Q: The target is YdaF, a putative bacterial ribosomal N-acetyltransferase: MITLRDFKQQDAPHIIKTLNDEQVTRFLSSKIPFPYTQADADWWINQGAKNGIIKAIIVNEQFAGCIGITPGEFEYSRSGEIGYWLNNHFWGQGIITHAITQICDEAFKNSNLNRIFGAVFAGNTGSIKALTKCGFEAEAILKQAIYKDGVFYDSHIFSKLK

The starting minibinder is: MDEEDFNRSLARAKRNLKNLMSEEKIEIFIKIYVKKFPDEKDRKRFFSRVKKLAKEFFKSNPFDEGDKKLFLKEVKKQI

In silico complex, binder last:
């Protein structure tokens, strides 16, 4: 049973464990602290996760990961960027596609967003497949837009309109 | 061993050397890469490269001598 809920302080140890796993963070933003500490988790739970439509992914009452949509600013305010991560224990079980569908439906129903997009590192085939299954369309490729850990990546933009 | 993945890990470690300001961060850093490189040969190779990068970094940047010594001590245990 897959549900989305607000973050709780009890999630902190699970967030810390997950975000210190290089396999999980390989294709995530460099804004995520490394090493990831208790203080980082406290900030996320108490402040960071409240800046947008951001939820903990729960699988059979266990913390599995994070999914969120962050609205843009100014003239981009009706467009939101989706981001997500799962503890690798939960990979390959269709969990992320379920979570993407659920959060997009909630966002389009309960906010003024008109567009949701994901910016995906080239080579992140799992994320590309998940977005495609959820009705996102390939919109653009931003060539060599991402530089992380010594490597340039194209950024693949996928989008879904209300 | 996937050489591209090894090099990405090394670049990530290099990028974050400035953030290793506490015993907690050093401990987590060591645990991450000990877990990632379970094969002894790979692990020794990785931490030997990290030691070299850290020594160069510490020459060029202000850093608490206690943290510097602790970091190098913990890295050397893996070699």
């Amino acid at each position: 049973m897959i549900t989305l809920r607000d973050f709780k302080q009890q999630d902190a140890p699970h967030i810390i464990k997950t975000l210190n796993d290089e396999q999980v963070t390989r294709f995530l933003s460099s804004k995520i602290p490394f090493p990831y500490t208790q203080a980082d988790a406290d900030w996320w739970i108490n402040q960071g996760a409240k800046n947008g439509i951001i939820k903990a992914i729960i699988v059979n009452e266990q913390f599995a990961g994070c999914i969120g949509i962050t609205p843009g600013e100014f003239e981009y305010s009706r467009s939101g960027e989706i981001g997500y991560w799962l503890n690798n224990h939960f990979w390959g079980q269709g969990i992320i596609t379920h979570a993407i569908t659920q959060i997009c439906d909630e966002a389009f129903k309960n906010s003024n967003l008109n567009r949701i997009f994901g910016a995906v590192f080239a080579g992140n085939t799992g994320s590309i497949k998940a977005l495609t299954k959820c009705g996102f369309e390939a919109e653009a490729i931003l060539k060599q837009a991402i530089y992380k850990d010594g490597v340039f990546y194209d950024s693949h933009i996928f989008s879904k309109l209300k | 061993m996937d050489e591209e993945d090894f090099n990405r890990s090394l670049a990530r470690a290099k990028r974050n050397l400035k953030n290793l300001m506490s015993e907690e961060k050093i401990e987590i850093f060591i645990k991450i890469y000990v877990k990632k490189f379970p094969d002894e040969k790979d692990r020794k190779r990785f931490f030997s490269r990290v030691k070299k990068l850290a020594k160069e970094f510490f020459k060029s940047n202000p850093f608490d001598e206690g943290d510097k010594k602790l970091f190098l001590k913990e890295v050397k245990k893996q070699i």

All structures and outcomes here are computed predictions rather than measurements.

What do the binder mutations R15H and Y33L do in the first trial?

A: Binder Arg15, in helix 1, forms a salt bridge with target Asp149, while Tyr33, in helix 2, hydrogen-bonds to target Glu22 and lies against Phe34. Predicted affinity falls, so the starting design remains the parent. The variant cannot be placed reliably, but histidine probably loses the bridge, and leucine has no hydroxyl to bond with.

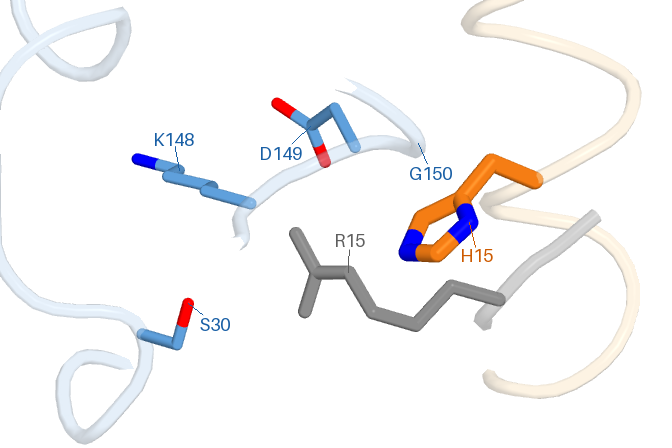
R15H is shown with the old side chain in gray, the new in orange, and target Ser30, Lys148 and Asp149 in blue. In every panel, a dashed line is a polar contact in that particular model; the description keeps to bonds found in a majority of the models.

Q: What about R8F with Y33A?

A: Binder Arg8 touches target Val151 near the like-charged Arg26, and Tyr33 meets target Glu22 and Phe34. The pair is expected to hurt badly. Any relief of repulsion may be outweighed by losing the tyrosine's contacts.

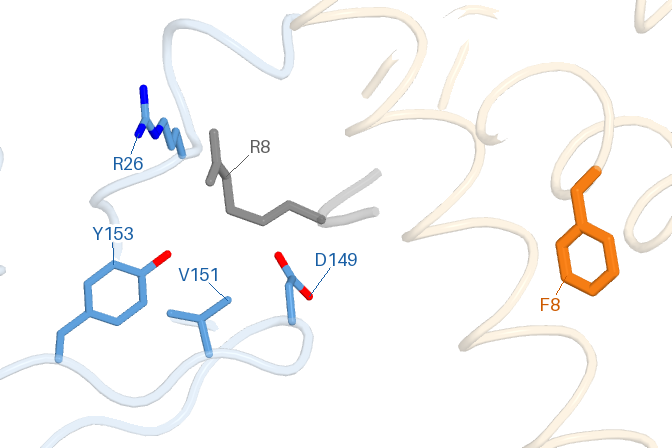
R8F is overlaid on the parent's pose beside target Arg26 and Val151.

Q: And L20Y, E24M and F29M?

A: The binder's loop residue Leu20 rests on target Pro35, while its Glu24 and Phe29 meet target Thr37 and Phe34, respectively. Predicted affinity falls steeply, and the binding position is uncertain. The new shapes may fit this target loop poorly.

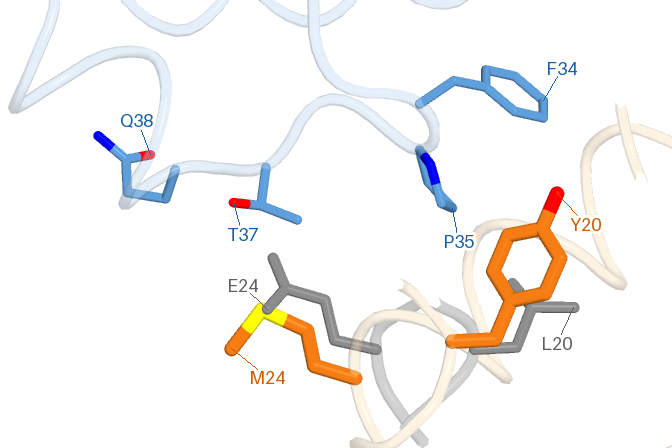
L20Y and E24M appear with target Phe34, Pro35 and Thr37.

Q: How do R8K and K36Y fare?

A: Binder Arg8 contacts target Val151, and binder Lys36 forms a salt bridge with target Glu22. There is a large fall in predicted affinity. Position 8 keeps its charge, so the lost bridge is a plausible cause, though it is not isolated.

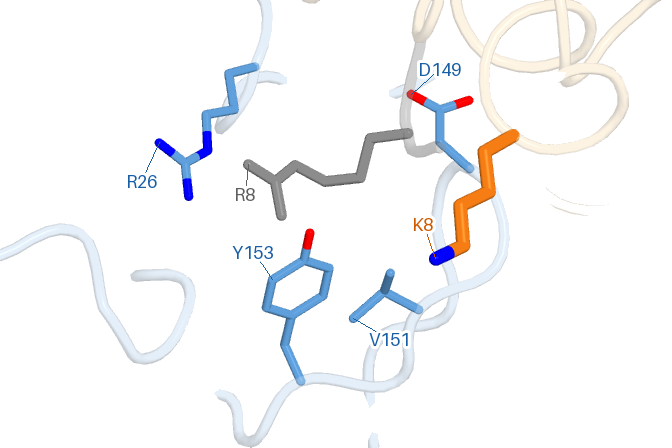
R8K is superimposed on the parent's pose near target Arg26 and Val151.

Q: What happens with E24D, I32Y and E56R?

A: In the binder, Glu24 touches target Thr37, Ile32 sits against target Asn20 and Phe34, and Glu56 has no lasting contact. These mutations are expected to hurt greatly. Tyrosine might crowd the isoleucine's site, but no dependable pose shows this.

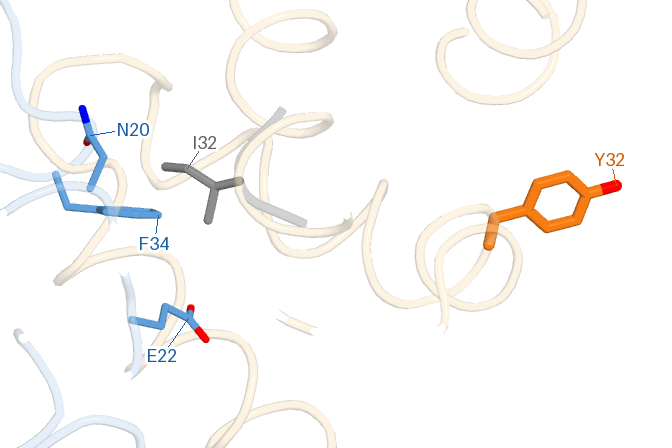
I32Y is laid onto the parent's pose among target Asn20, Glu22 and Phe34.

Q: And R12Y, E24W and Y33K?

A: Binder Arg12 bridges to target Glu22, hydrogen-bonds to Thr25 and touches Phe34 and Asp149. Binder Glu24 meets target Thr37, and Tyr33 meets target Glu22 and Phe34. Predicted affinity falls sharply, perhaps partly because tyrosine lacks arginine's charge and flexible reach.

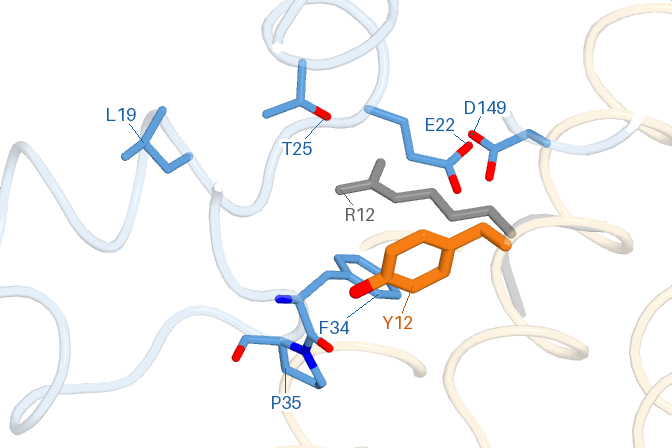
R12Y is overlaid on the parent's pose with target Glu22, Thr25, Phe34 and Asp149.

Q: What do D67L and E74L do?

A: Both sit in binder helix 4, with no persistent target contact. Predicted affinity rises, and this becomes the parent. Neither leucine engages the target steadily, while binder Arg12 loses its bridge to target Glu22 and binder Phe29 leaves target Phe34. The contacts don't explain the gain, though leucine may stabilize the helix.

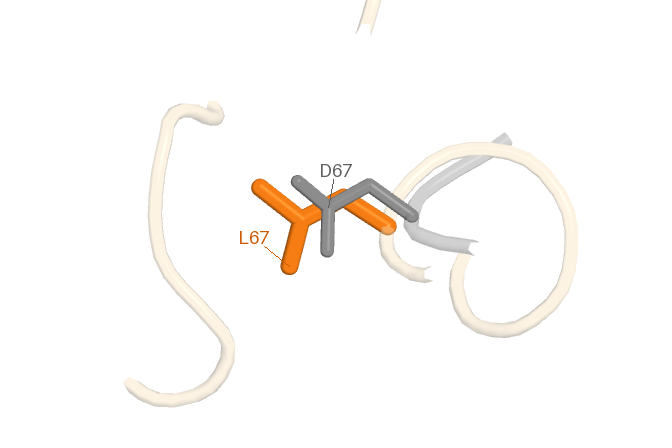
D67L is shown with no target residue close enough to draw.

Q: On that parent, what about S9K, R15N and I28N?

A: The binder's Ser9 hydrogen-bonds to target Glu22, its Arg15 pairs with target Asp149, and its Ile28 lies against target Asn20, Pro35 and Thr37. The set is expected to hurt severely. The asparagines probably sacrifice both a charge pair and nonpolar packing.

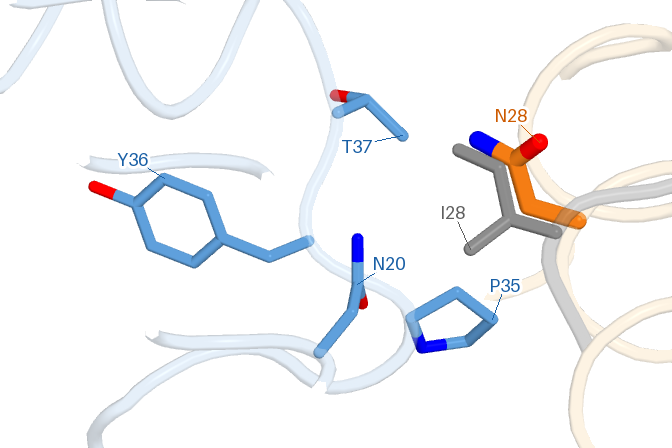
I28N appears beside target Asn20, Pro35 and Thr37.

Q: And S9N, R12A and E24R?

A: Binder Ser9 bonds to target Glu22, and Arg12 spans target Glu22, Thr25, Phe34 and Asp149. Binder Glu24 touches target Thr37 and bonds to the backbone of Gln38. Predicted affinity falls far below the parent's. One likely factor is that alanine is too short to cover the arginine's site.

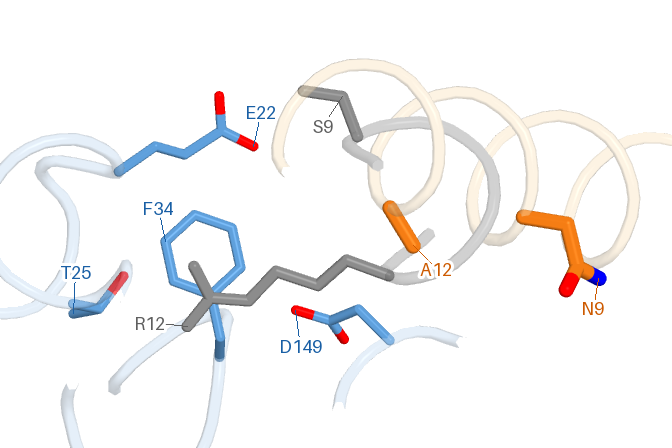
R12A and S9N are shown with target Glu22, Thr25, Phe34 and Asp149.

Q: How does Y33F with S60K compare?

A: Binder Tyr33 hydrogen-bonds to target Glu22 and touches Phe34, while Ser60, in binder helix 3, has no stable contact. This trial is expected to hurt, so the parent stays. Binder Phe33 retains only target Phe34, and Lys60 finds no regular partner. Target Glu22 also loses its bond to binder Ser9 and lies near the like-charged binder Asp5, suggesting that its charge is less well satisfied.

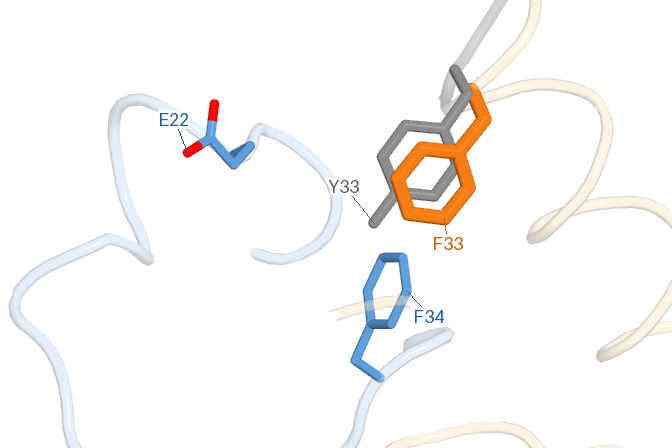
Y33F is drawn beside target Glu22 and Phe34.

Q: What comes of R12L, I32T and K36Y?

A: Binder Arg12 reaches target Glu22, Thr25, Phe34 and Asp149, Ile32 meets target Asn20 and Phe34, and Lys36 bridges to target Glu22. The fall in predicted affinity is large. Removing two positive charges beside that glutamate probably contributes.

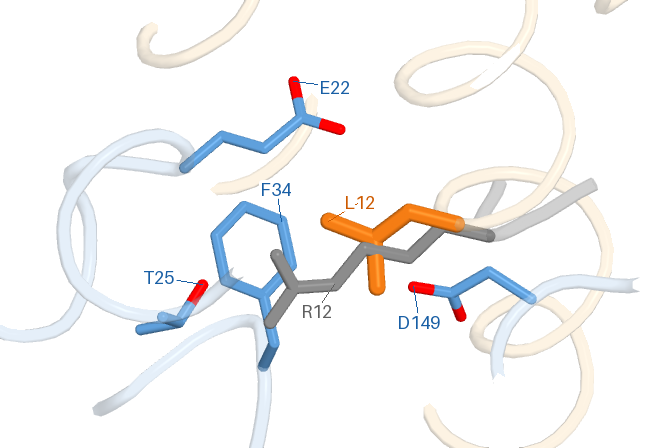
R12L appears among target Glu22, Thr25, Phe34 and Asp149.

Q: And S9N with A11K?

A: Binder Ser9 bonds to target Glu22, and Ala11 nestles against target Asp149. Together the mutations are expected to hurt considerably, and no trustworthy pose emerges. Lysine's charge suits aspartate, but there may be too little room for it.

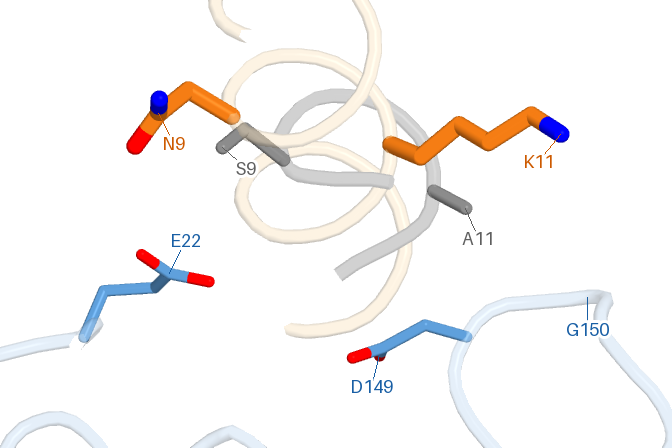
A11K and S9N are shown near target Glu22, Asp149 and Gly150.

Q: What about S9Q, R15M and K25E?

A: The binder's Ser9 bonds to target Glu22, its Arg15 bridges to target Asp149, and its Lys25 leans on target Thr37. Predicted affinity falls heavily. Methionine cannot form the bridge, and a more negative binder probably suits this partly acidic surface poorly.

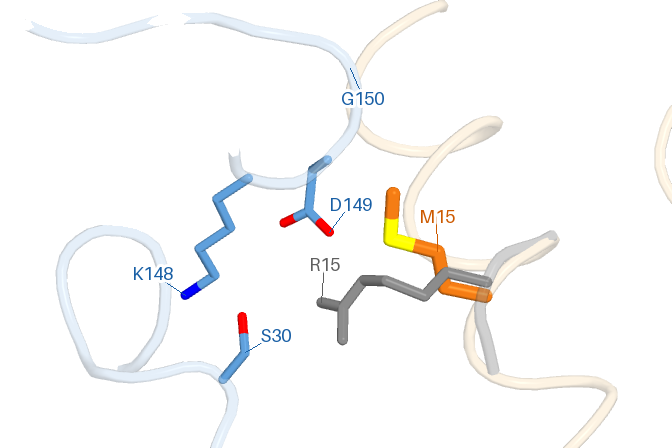
R15M is superimposed on the parent's pose by target Ser30, Lys148 and Asp149.

Q: How do A11G and Y33F do?

A: Binder Ala11 touches target Asp149, and Tyr33 engages target Glu22 and Phe34. They are expected to hurt greatly. Unlike the earlier Y33F variant, this one has no reliable placement. Glycine may add to the damage by loosening helix 1, although S60K is also absent.

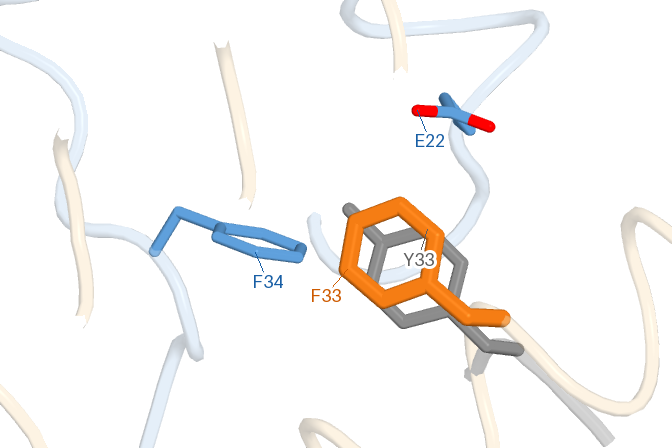
Y33F is shown with target Glu22 and Phe34.

Q: And I32H, K51Y and S60K?

A: Binder Ile32 lies against target Asn20 and Phe34, while Lys51 and Ser60, in binder helix 3, make no sustained contact. Predicted affinity rises greatly, and all three are kept. Binder His32 still touches target Phe34 and adds a hydrogen bond to Glu22, while Tyr51 and Lys60 have no steady target partner.

Elsewhere, binder Arg12 regains its bridge to target Glu22 and binder Lys25 bonds to the backbone of target Pro35, although binder Ser9 and Arg12 lose their hydrogen bonds to target Glu22 and Thr25, respectively. A compact polar ring plausibly suits a spot between an acid and an aromatic, but no trial isolates it.

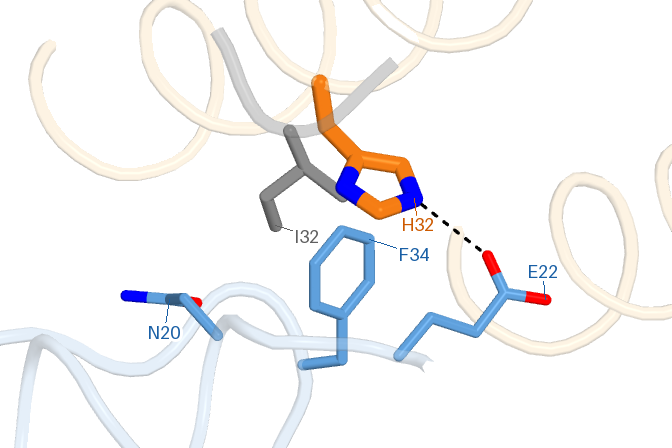
I32H appears with target Asn20, Glu22 and Phe34.

Q: Which design is best overall?

A: The one carrying I32H, K51Y, S60K, D67L and E74L, with a confidently modelled interface and predicted affinity far above the start's: MDEEDFNRSLARAKRNLKNLMSEEKIEIFIKHYVKKFPDEKDRKRFFSRVYKLAKEFFKKNPFDEGLKKLFLKLVKKQI

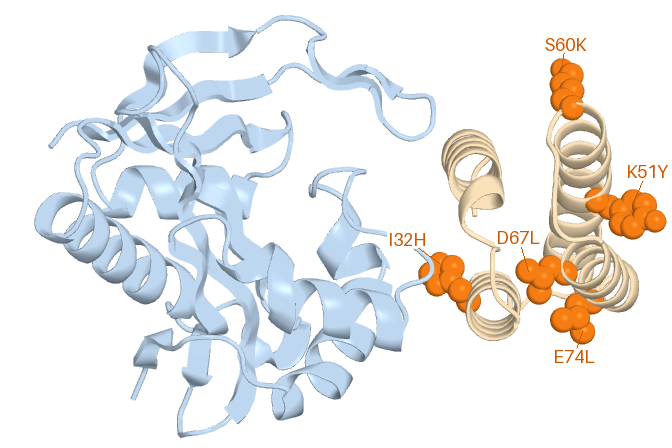
The whole final complex shows the target in pale blue, the binder in pale orange and the side chains that differ from the start as orange spheres.

Q: What does this target want from a binder?

A: The predictions favor positive charges and hydrogen-bond donors facing its acids: binder Arg12, His32 and Lys36 at target Glu22, Arg15 at target Asp149, and Lys25 at target Asp40. They also favor covering the target's nonpolar loop residues, with binder Arg12, Asn16 and His32 against target Phe34, and the hydrophobic Leu20, Ile28 and Phe29 around target Pro35.

Small alanine appears to suit binder position 11. Binder Tyr33 seems worth keeping, since every trial replacing it lowers predicted affinity, although it is not among the final contacts. Mutations outside the interface, such as the helix 4 leucines, can also be expected to help.

The predictions disfavor combinations that remove positive charge at binder positions 12, 15 or 36, put tyrosine or threonine at 32, or disturb the packing around target Pro35. Because every trial changes several residues, each single-position preference remains an inference.